Refining a nanobody against a bacterial nucleotidyltransferase family protein

The surface that this nanobody covers on its target, a bacterial nucleotidyltransferase family protein, is built from helices, strands and the loops that join them. It offers aliphatic side chains and tyrosines, along with lysines and several acidic residues.

Target sequence: MVENLNKKGLQNTLKYRIITNMNIQTITALEKALKDENILKKYNLEKIGIFGSFARGEKANDIDFYIDLENYNINNLINLKKDLEKITEKEVDIMIKKYANPIVLYRAQKDMKYVTQ

Starting nanobody: QVQLQESGGGLVQAGGSLRLSCAASGRIDGDYYIGWFRQAPGKEREFVATILWGDGSTYYTDSVKGRFTISRDNAKNTVYLQMNSLKPDDTAVYYCAARNMFQGRMRRAEYYQYWGQGTQVTVSS

Co-folded model of the target and the binder:
Amino acid sequence: MVENLNKKGLQNTLKYRIITNMNIQTITALEKALKDENILKKYNLEKIGIFGSFARGEKANDIDFYIDLENYNINNLINLKKDLEKITEKEVDIMIKKYANPIVLYRAQKDMKYVTQ
Amino acid sequence: QVQLQESGGGLVQAGGSLRLSCAASGRIDGDYYIGWFRQAPGKEREFVATILWGDGSTYYTDSVKGRFTISRDNAKNTVYLQMNSLKPDDTAVYYCAARNMFQGRMRRAEYYQYWGQGTQVTVSS
Repeated sequence: MVENLNKKGLQNTLKYRIITNMNIQTITALEKALKDENILKKYNLEKIGIFGSFARGEKANDIDFYIDLENYNINNLINLKKDLEKITEKEVDIMIKKYANPIVLYRAQKDMKYVTQ
Repeated sequence: QVQLQESGGGLVQAGGSLRLSCAASGRIDGDYYIGWFRQAPGKEREFVATILWGDGSTYYTDSVKGRFTISRDNAKNTVYLQMNSLKPDDTAVYYCAARNMFQGRMRRAEYYQYWGQGTQVTVSS
């Protein structure tokens, strides 16, 4: 009995890990992960933009995020970057409108996909 | 205004070590990346490593992971690149560079505003 319960618990844990620890390769998977971790609420964001090759559905080793904030706490945004890297297991770059190269922003807006609360 | 000055380059045998230094003049804000690019003859500048000044987070290109270590000294306003297990393929001019982290595209040289003059690293077989 005890061994069978341990084996069932382990198998369910591995199945759960496989389901919840899928490599994030799509906007849909990213949106689910962000909602599961309450990232937008944690950082008081109405939305977060995703652009670049990841947003176009291409194979990507990094993810580009965009935030349109006029006022921000630097430490909060550094922590957001860390949280996003942990969740996605990919390198994360955050572009903020105030600092954005206008040409980069113009191109990003063509591909931009938003995740909202 | 940030001015960057590299030092520590030189000639070393394969398998050897060098430590590069990048001294910054002026204030470095916590939302700046300071790091290293390199350029071999006939090639474009490529990202090597960077450190986020505010929290010390580090990022490396794959070919140097486990061999190179980037670090900072806040008191000296200096970034270091400890290069171990050097290979002939590491031969290049190494440039210190700095930029604000929120411009995106951390690994893209064209987004860095401040550059040093470069220091030559040559790794002989």

All structures and effects described here are computed predictions, and none has been confirmed by experiment. Residues are numbered sequentially along each chain, without an antibody numbering scheme. Each round alters the parent, meaning the best design so far.

Round 1. Arg107Tyr replaces an arginine in the binder's CDR3 that lies against target Glu91 and forms a salt bridge with it. The predicted effect on binding is strongly unfavorable, and the parent stays. The variant cannot be placed reliably on the target, so its contacts are unknown. A rigid aromatic ring may fit poorly beside this acidic patch.

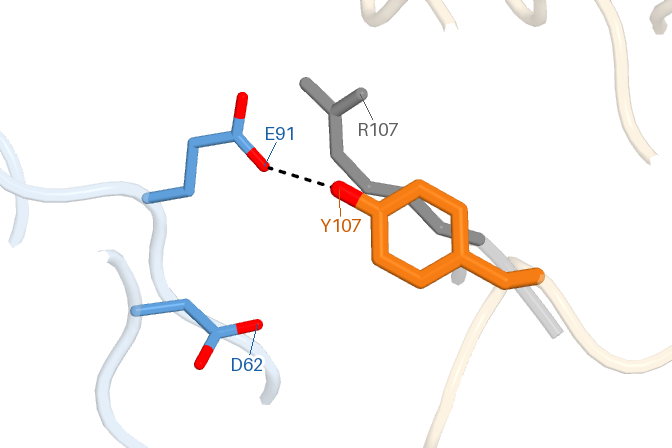
Arg107Tyr, with the old side chain in gray, the new one in orange, and target Asp62 and Glu91 in blue. Dashes in these pictures mark polar contacts in a single prediction; only those that persist from model to model count as bonds in the text.

Round 2. Ser57Thr adds a methyl group to a CDR2 serine that grazes target Lys82. Modelled binding holds steady, and the substitution is set aside. Threonine makes the same marginal contact, which may explain the indifference, although binder Asp55 no longer rests on target Ile78.

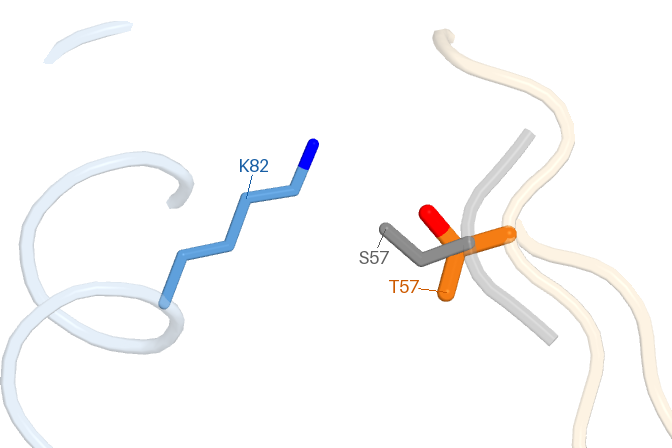
Ser57Thr beside target Lys82.

Round 3. Asp31Glu lengthens an acidic CDR1 side chain that rests on target Ile74. With it, the binder is predicted to bind about as tightly, so aspartate stays. Glutamate keeps the Ile74 contact and hydrogen-bonds to target Tyr72. Binder Gly104 gains a backbone hydrogen bond with target Ile94, while binder Asn100 leaves target Tyr99. These gains and losses may cancel.

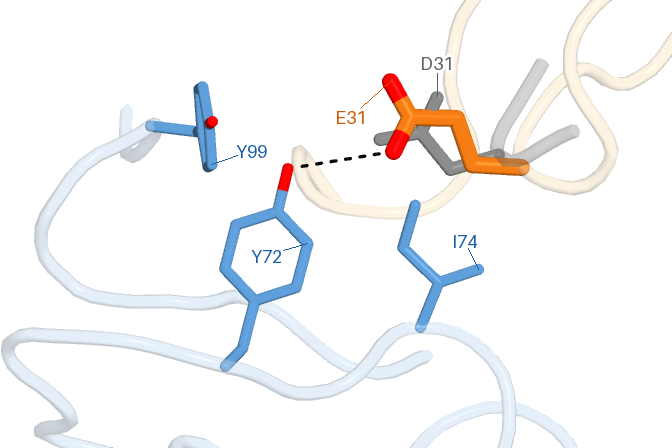
Asp31Glu with target Tyr72, Ile74 and Tyr99.

Round 4. Met101Leu exchanges a CDR3 methionine that sits against target Ile78. The computed effect is highly unfavorable for binding, and methionine is retained. No dependable bound arrangement emerges. Both residues are hydrophobic, so the likely difficulty is shape: branched leucine may not fit where a slender, flexible methionine does.

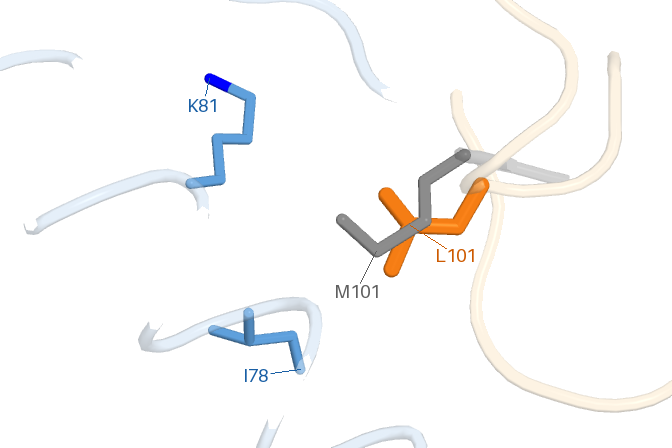
Met101Leu near target Ile78 and Lys81.

Round 5. Ile34Val shortens a CDR1 residue that has no consistent contact with the target. The expected effect on binding is essentially null, and the parent is unchanged. Valine also stays clear of the target, so the nanobody presumably absorbs the change internally.

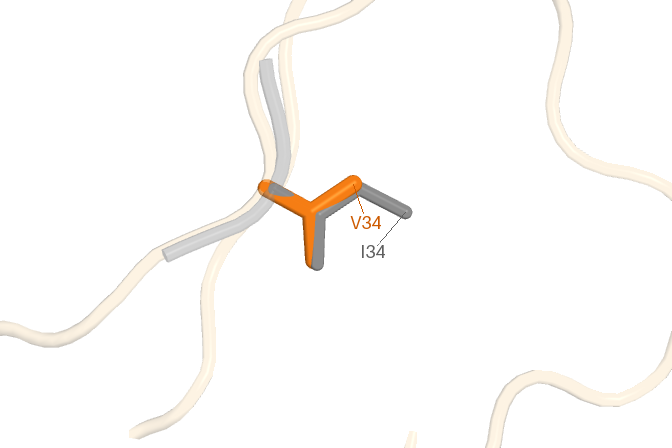
Ile34Val, with no target residue close enough to be drawn.

Round 6. Gln103Ala/Tyr111Ile alters two CDR3 residues, the glutamine lying against target Tyr99 and the tyrosine against target Val104. Predicted binding improves, and this variant becomes the parent. Ala103 still meets Tyr99, and Ile111 touches target Asn101 as well as Val104, while binder Asp55 loses target Ile78. Smaller nonpolar side chains may let the loop seat more snugly, but neither substitution can be credited separately.

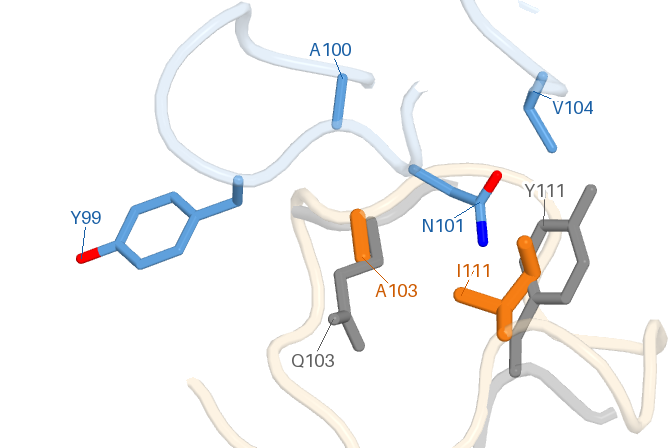
Gln103Ala/Tyr111Ile with target Tyr99, Ala100, Asn101 and Val104.

Round 7. Tyr59Phe/Gly104Asn changes a CDR2 tyrosine that hydrogen-bonds to target Lys81 and a CDR3 glycine that skims target Asp93, Ile94 and Met95. With this pair, the binder is predicted to bind far less tightly, and both are discarded. The complex is too uncertain to assign contacts. The cause could be the missing hydroxyl, crowding of the target strand by asparagine, or both.

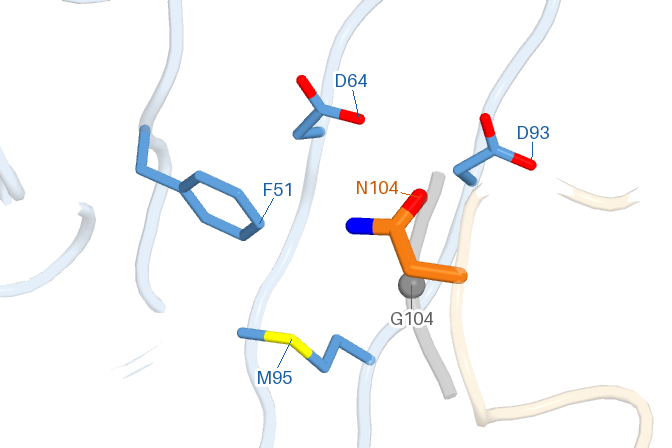
Gly104Asn with target Phe51, Asp64, Asp93 and Met95.

Round 8. Ala103Trp puts a large ring in place of the CDR3 methyl group that meets target Tyr99. The modelled effect is unfavorable for binding, so alanine remains. Tryptophan only brushes target Ile94, Met95 and Tyr99. Binder Leu52 and Met101 lose target Ile78, and binder Asn100 loses Tyr99. In exchange, binder Tyr33 and Leu52 settle against target Lys81, and binder Asp55 against Ile78. The bulk seems to shift the binder on its site.

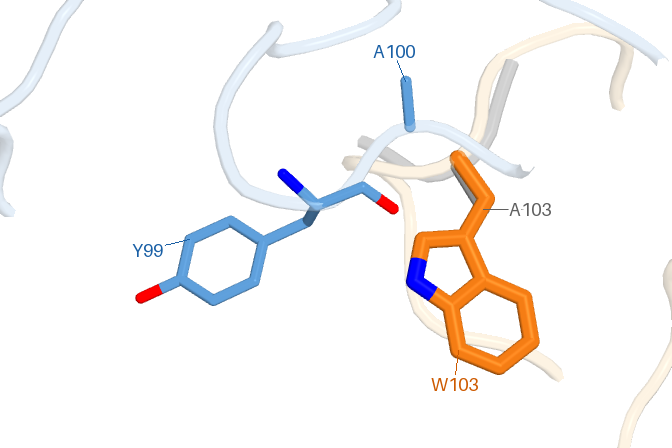
Ala103Trp beside target Tyr99 and Ala100.

Round 9. Asp31Pro/Ala103Trp replaces the CDR1 aspartate on target Ile74 together with the alanine on target Tyr99. The predicted effect on binding is strongly unfavorable, and the parent stands. Proline keeps the Ile74 contact, while tryptophan lies against Tyr99 and hydrogen-bonds to its backbone. Binder Asp55 and Tyr59 gain contacts, but binder Leu52, Asn100 and Phe102 lose target Ile78, Tyr99 and Ile94, respectively. Since tryptophan alone costs less, proline probably adds harm in this setting, perhaps by constraining CDR1.

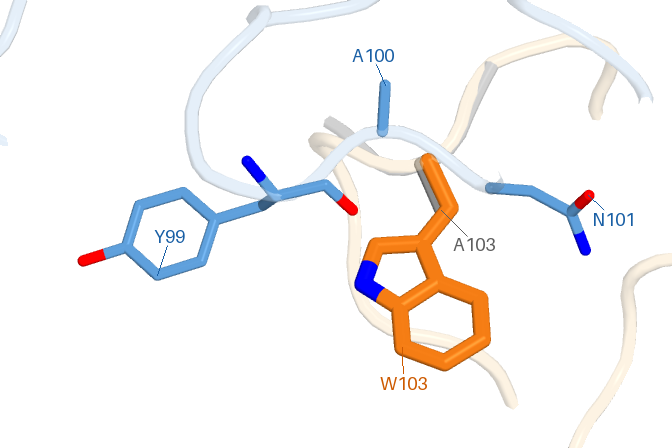
Ala103Trp with target Tyr99, Ala100 and Asn101.

Round 10. Phe102Tyr adds a hydroxyl to a CDR3 ring nestled among target Tyr72, Leu77, Ile94, Ile96 and Tyr99; the residue's backbone also hydrogen-bonds to that of Ile96. Computed binding deteriorates, and phenylalanine is kept. Tyrosine preserves the backbone bond but loses Tyr72 and Ile94. CDR2 contacts rearrange, and binder Asn100 parts from Tyr99. This largely nonpolar pocket probably lacks the room or the polar partner that a buried hydroxyl needs.

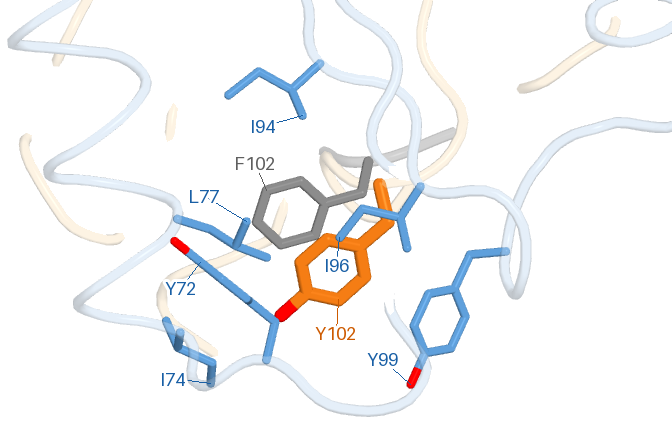
Phe102Tyr among target Tyr72, Ile74, Leu77, Ile94, Ile96 and Tyr99.

Round 11. Arg107Asn swaps the binder arginine paired with target Glu91 for a short, neutral amide. With it, the binder is expected to bind about as tightly, and the parent keeps arginine. Asparagine makes no lasting target contact. Among other shifts, binder Phe102 reaches target Ile78 and binder Arg105 reaches target Asp93, while binder Asp55 loses its salt bridge to target Lys82. The Glu91 salt bridge thus seems dispensable, which suggests that the penalty in round 1 comes from tyrosine itself.

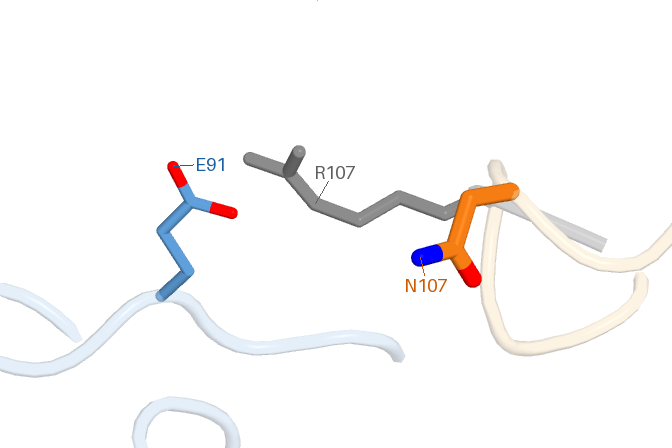
Arg107Asn near target Glu91.

Round 12. Ala103Ile introduces a branched side chain where the binder's alanine touches target Tyr99. The predicted effect is unfavorable for binding, and alanine again remains. Isoleucine still touches Tyr99, and binder Tyr59 engages target Glu85, but the salt bridge from binder Asp55 to target Lys82 disappears. Taken with tryptophan, this suggests that position 103 has little space for hydrophobic bulk.

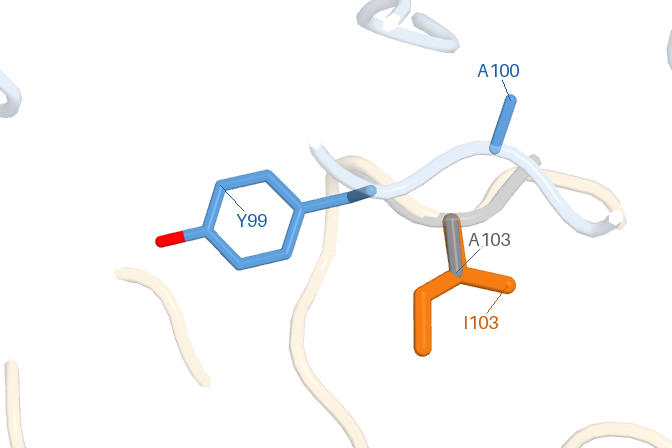
Ala103Ile beside target Tyr99 and Ala100.

Round 13. Gly30Ser gives a small polar side chain to a CDR1 position that lightly touches target Ile78. The modelled effect on binding is favorable, and the variant becomes the parent. Serine grazes target Ile74 as well as Ile78, but such faint contacts do not explain the gain. Replacing a flexible glycine may steady the loop.

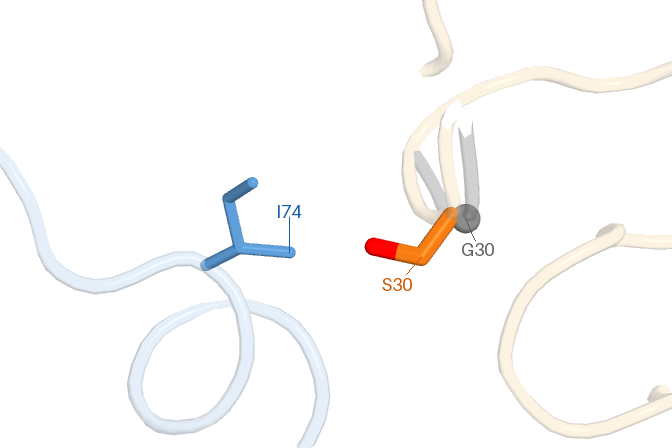
Gly30Ser near target Ile74.

Round 14. Ser57Thr is tried on the new parent, whose CDR2 serine still just reaches target Lys82. Predicted binding stays about level, so serine is retained. Threonine touches Lys82 just as lightly, and binder Phe102 loses contact with target Tyr99. Similar outcomes on two parents suggest that the extra methyl matters little here.

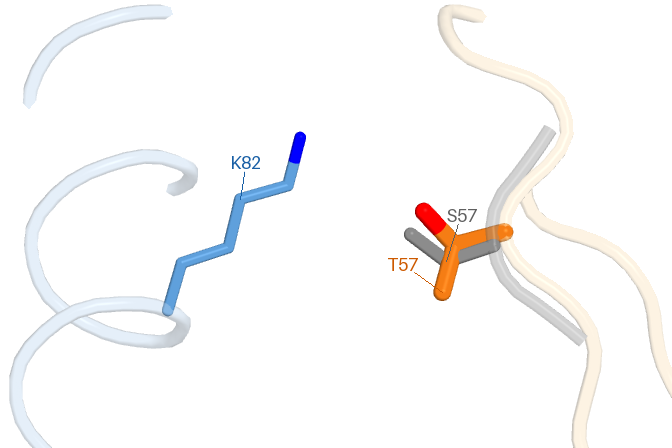
Ser57Thr with target Lys82.

Round 15. Arg99Thr removes a positive charge from a CDR3 position that has no persistent target contact. With it, the binder is predicted to bind more tightly, and the substitution is carried forward. Threonine makes no steady contact either, but binder Glu110 now lies against target Val104 and forms a salt bridge with the target's Arg107. Binder Leu52 and Phe102 lose target Ile78 and Tyr99, respectively. The benefit is probably indirect: removing the arginine may free Glu110 to face the target.

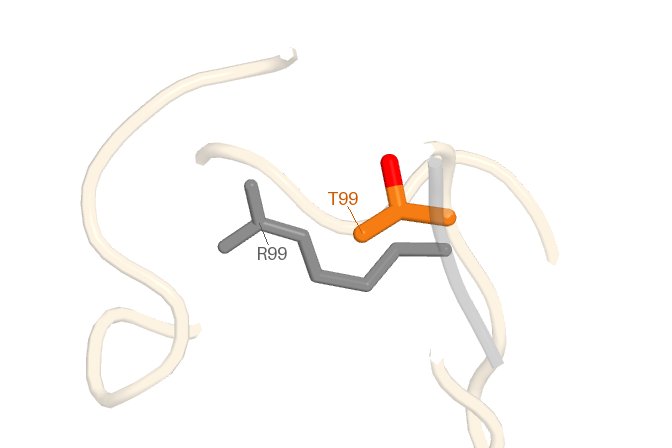
Arg99Thr, with no target residue near enough to be drawn.

The best design overall is Gly30Ser/Arg99Thr/Gln103Ala/Tyr111Ile, whose predicted binding is far better than that of the starting nanobody and whose interface is modelled with confidence.

Final sequence: QVQLQESGGGLVQAGGSLRLSCAASGRIDSDYYIGWFRQAPGKEREFVATILWGDGSTYYTDSVKGRFTISRDNAKNTVYLQMNSLKPDDTAVYYCAATNMFAGRMRRAEIYQYWGQGTQVTVSS

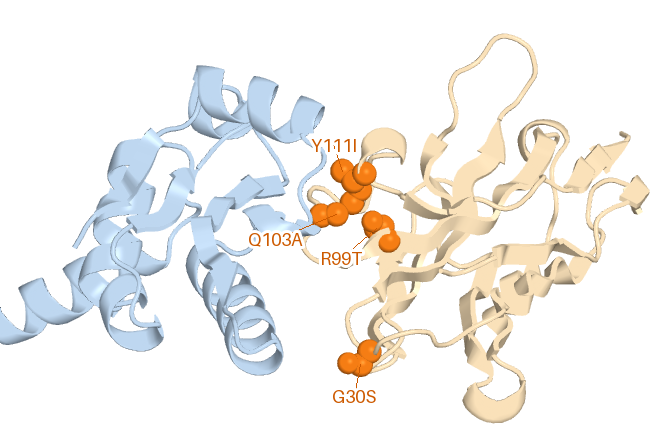
The whole final complex, with the target in pale blue, the binder in pale orange and the side chains that differ from the start as orange spheres.

Against this target, the predictions favor an interface carried mainly by CDR3. At its center, binder Phe102 sits among target Tyr72, Leu77, Ile94 and Ile96 and pairs with the Ile96 backbone. It is best flanked by a flexible methionine at 101, on target Ile78, and a small alanine at 103, which joins binder Asn100 on target Tyr99.

Polar contacts surround this center in the final model: binder Arg105 with target Asp62, the backbone of binder Met106 with target Asp93, and binder Glu110 with target Asn101 and Arg107. The predictions also favor serine at binder position 30, threonine at 99 and, in combination with Ala103, isoleucine at 111. They accept either acidic residue at 31, against target Ile74, and either arginine or asparagine at 107. They argue against leucine at 101, a ring hydroxyl at 102, hydrophobic bulk at 103 (especially with proline at 31), tyrosine at 107 and the pair Tyr59Phe/Gly104Asn.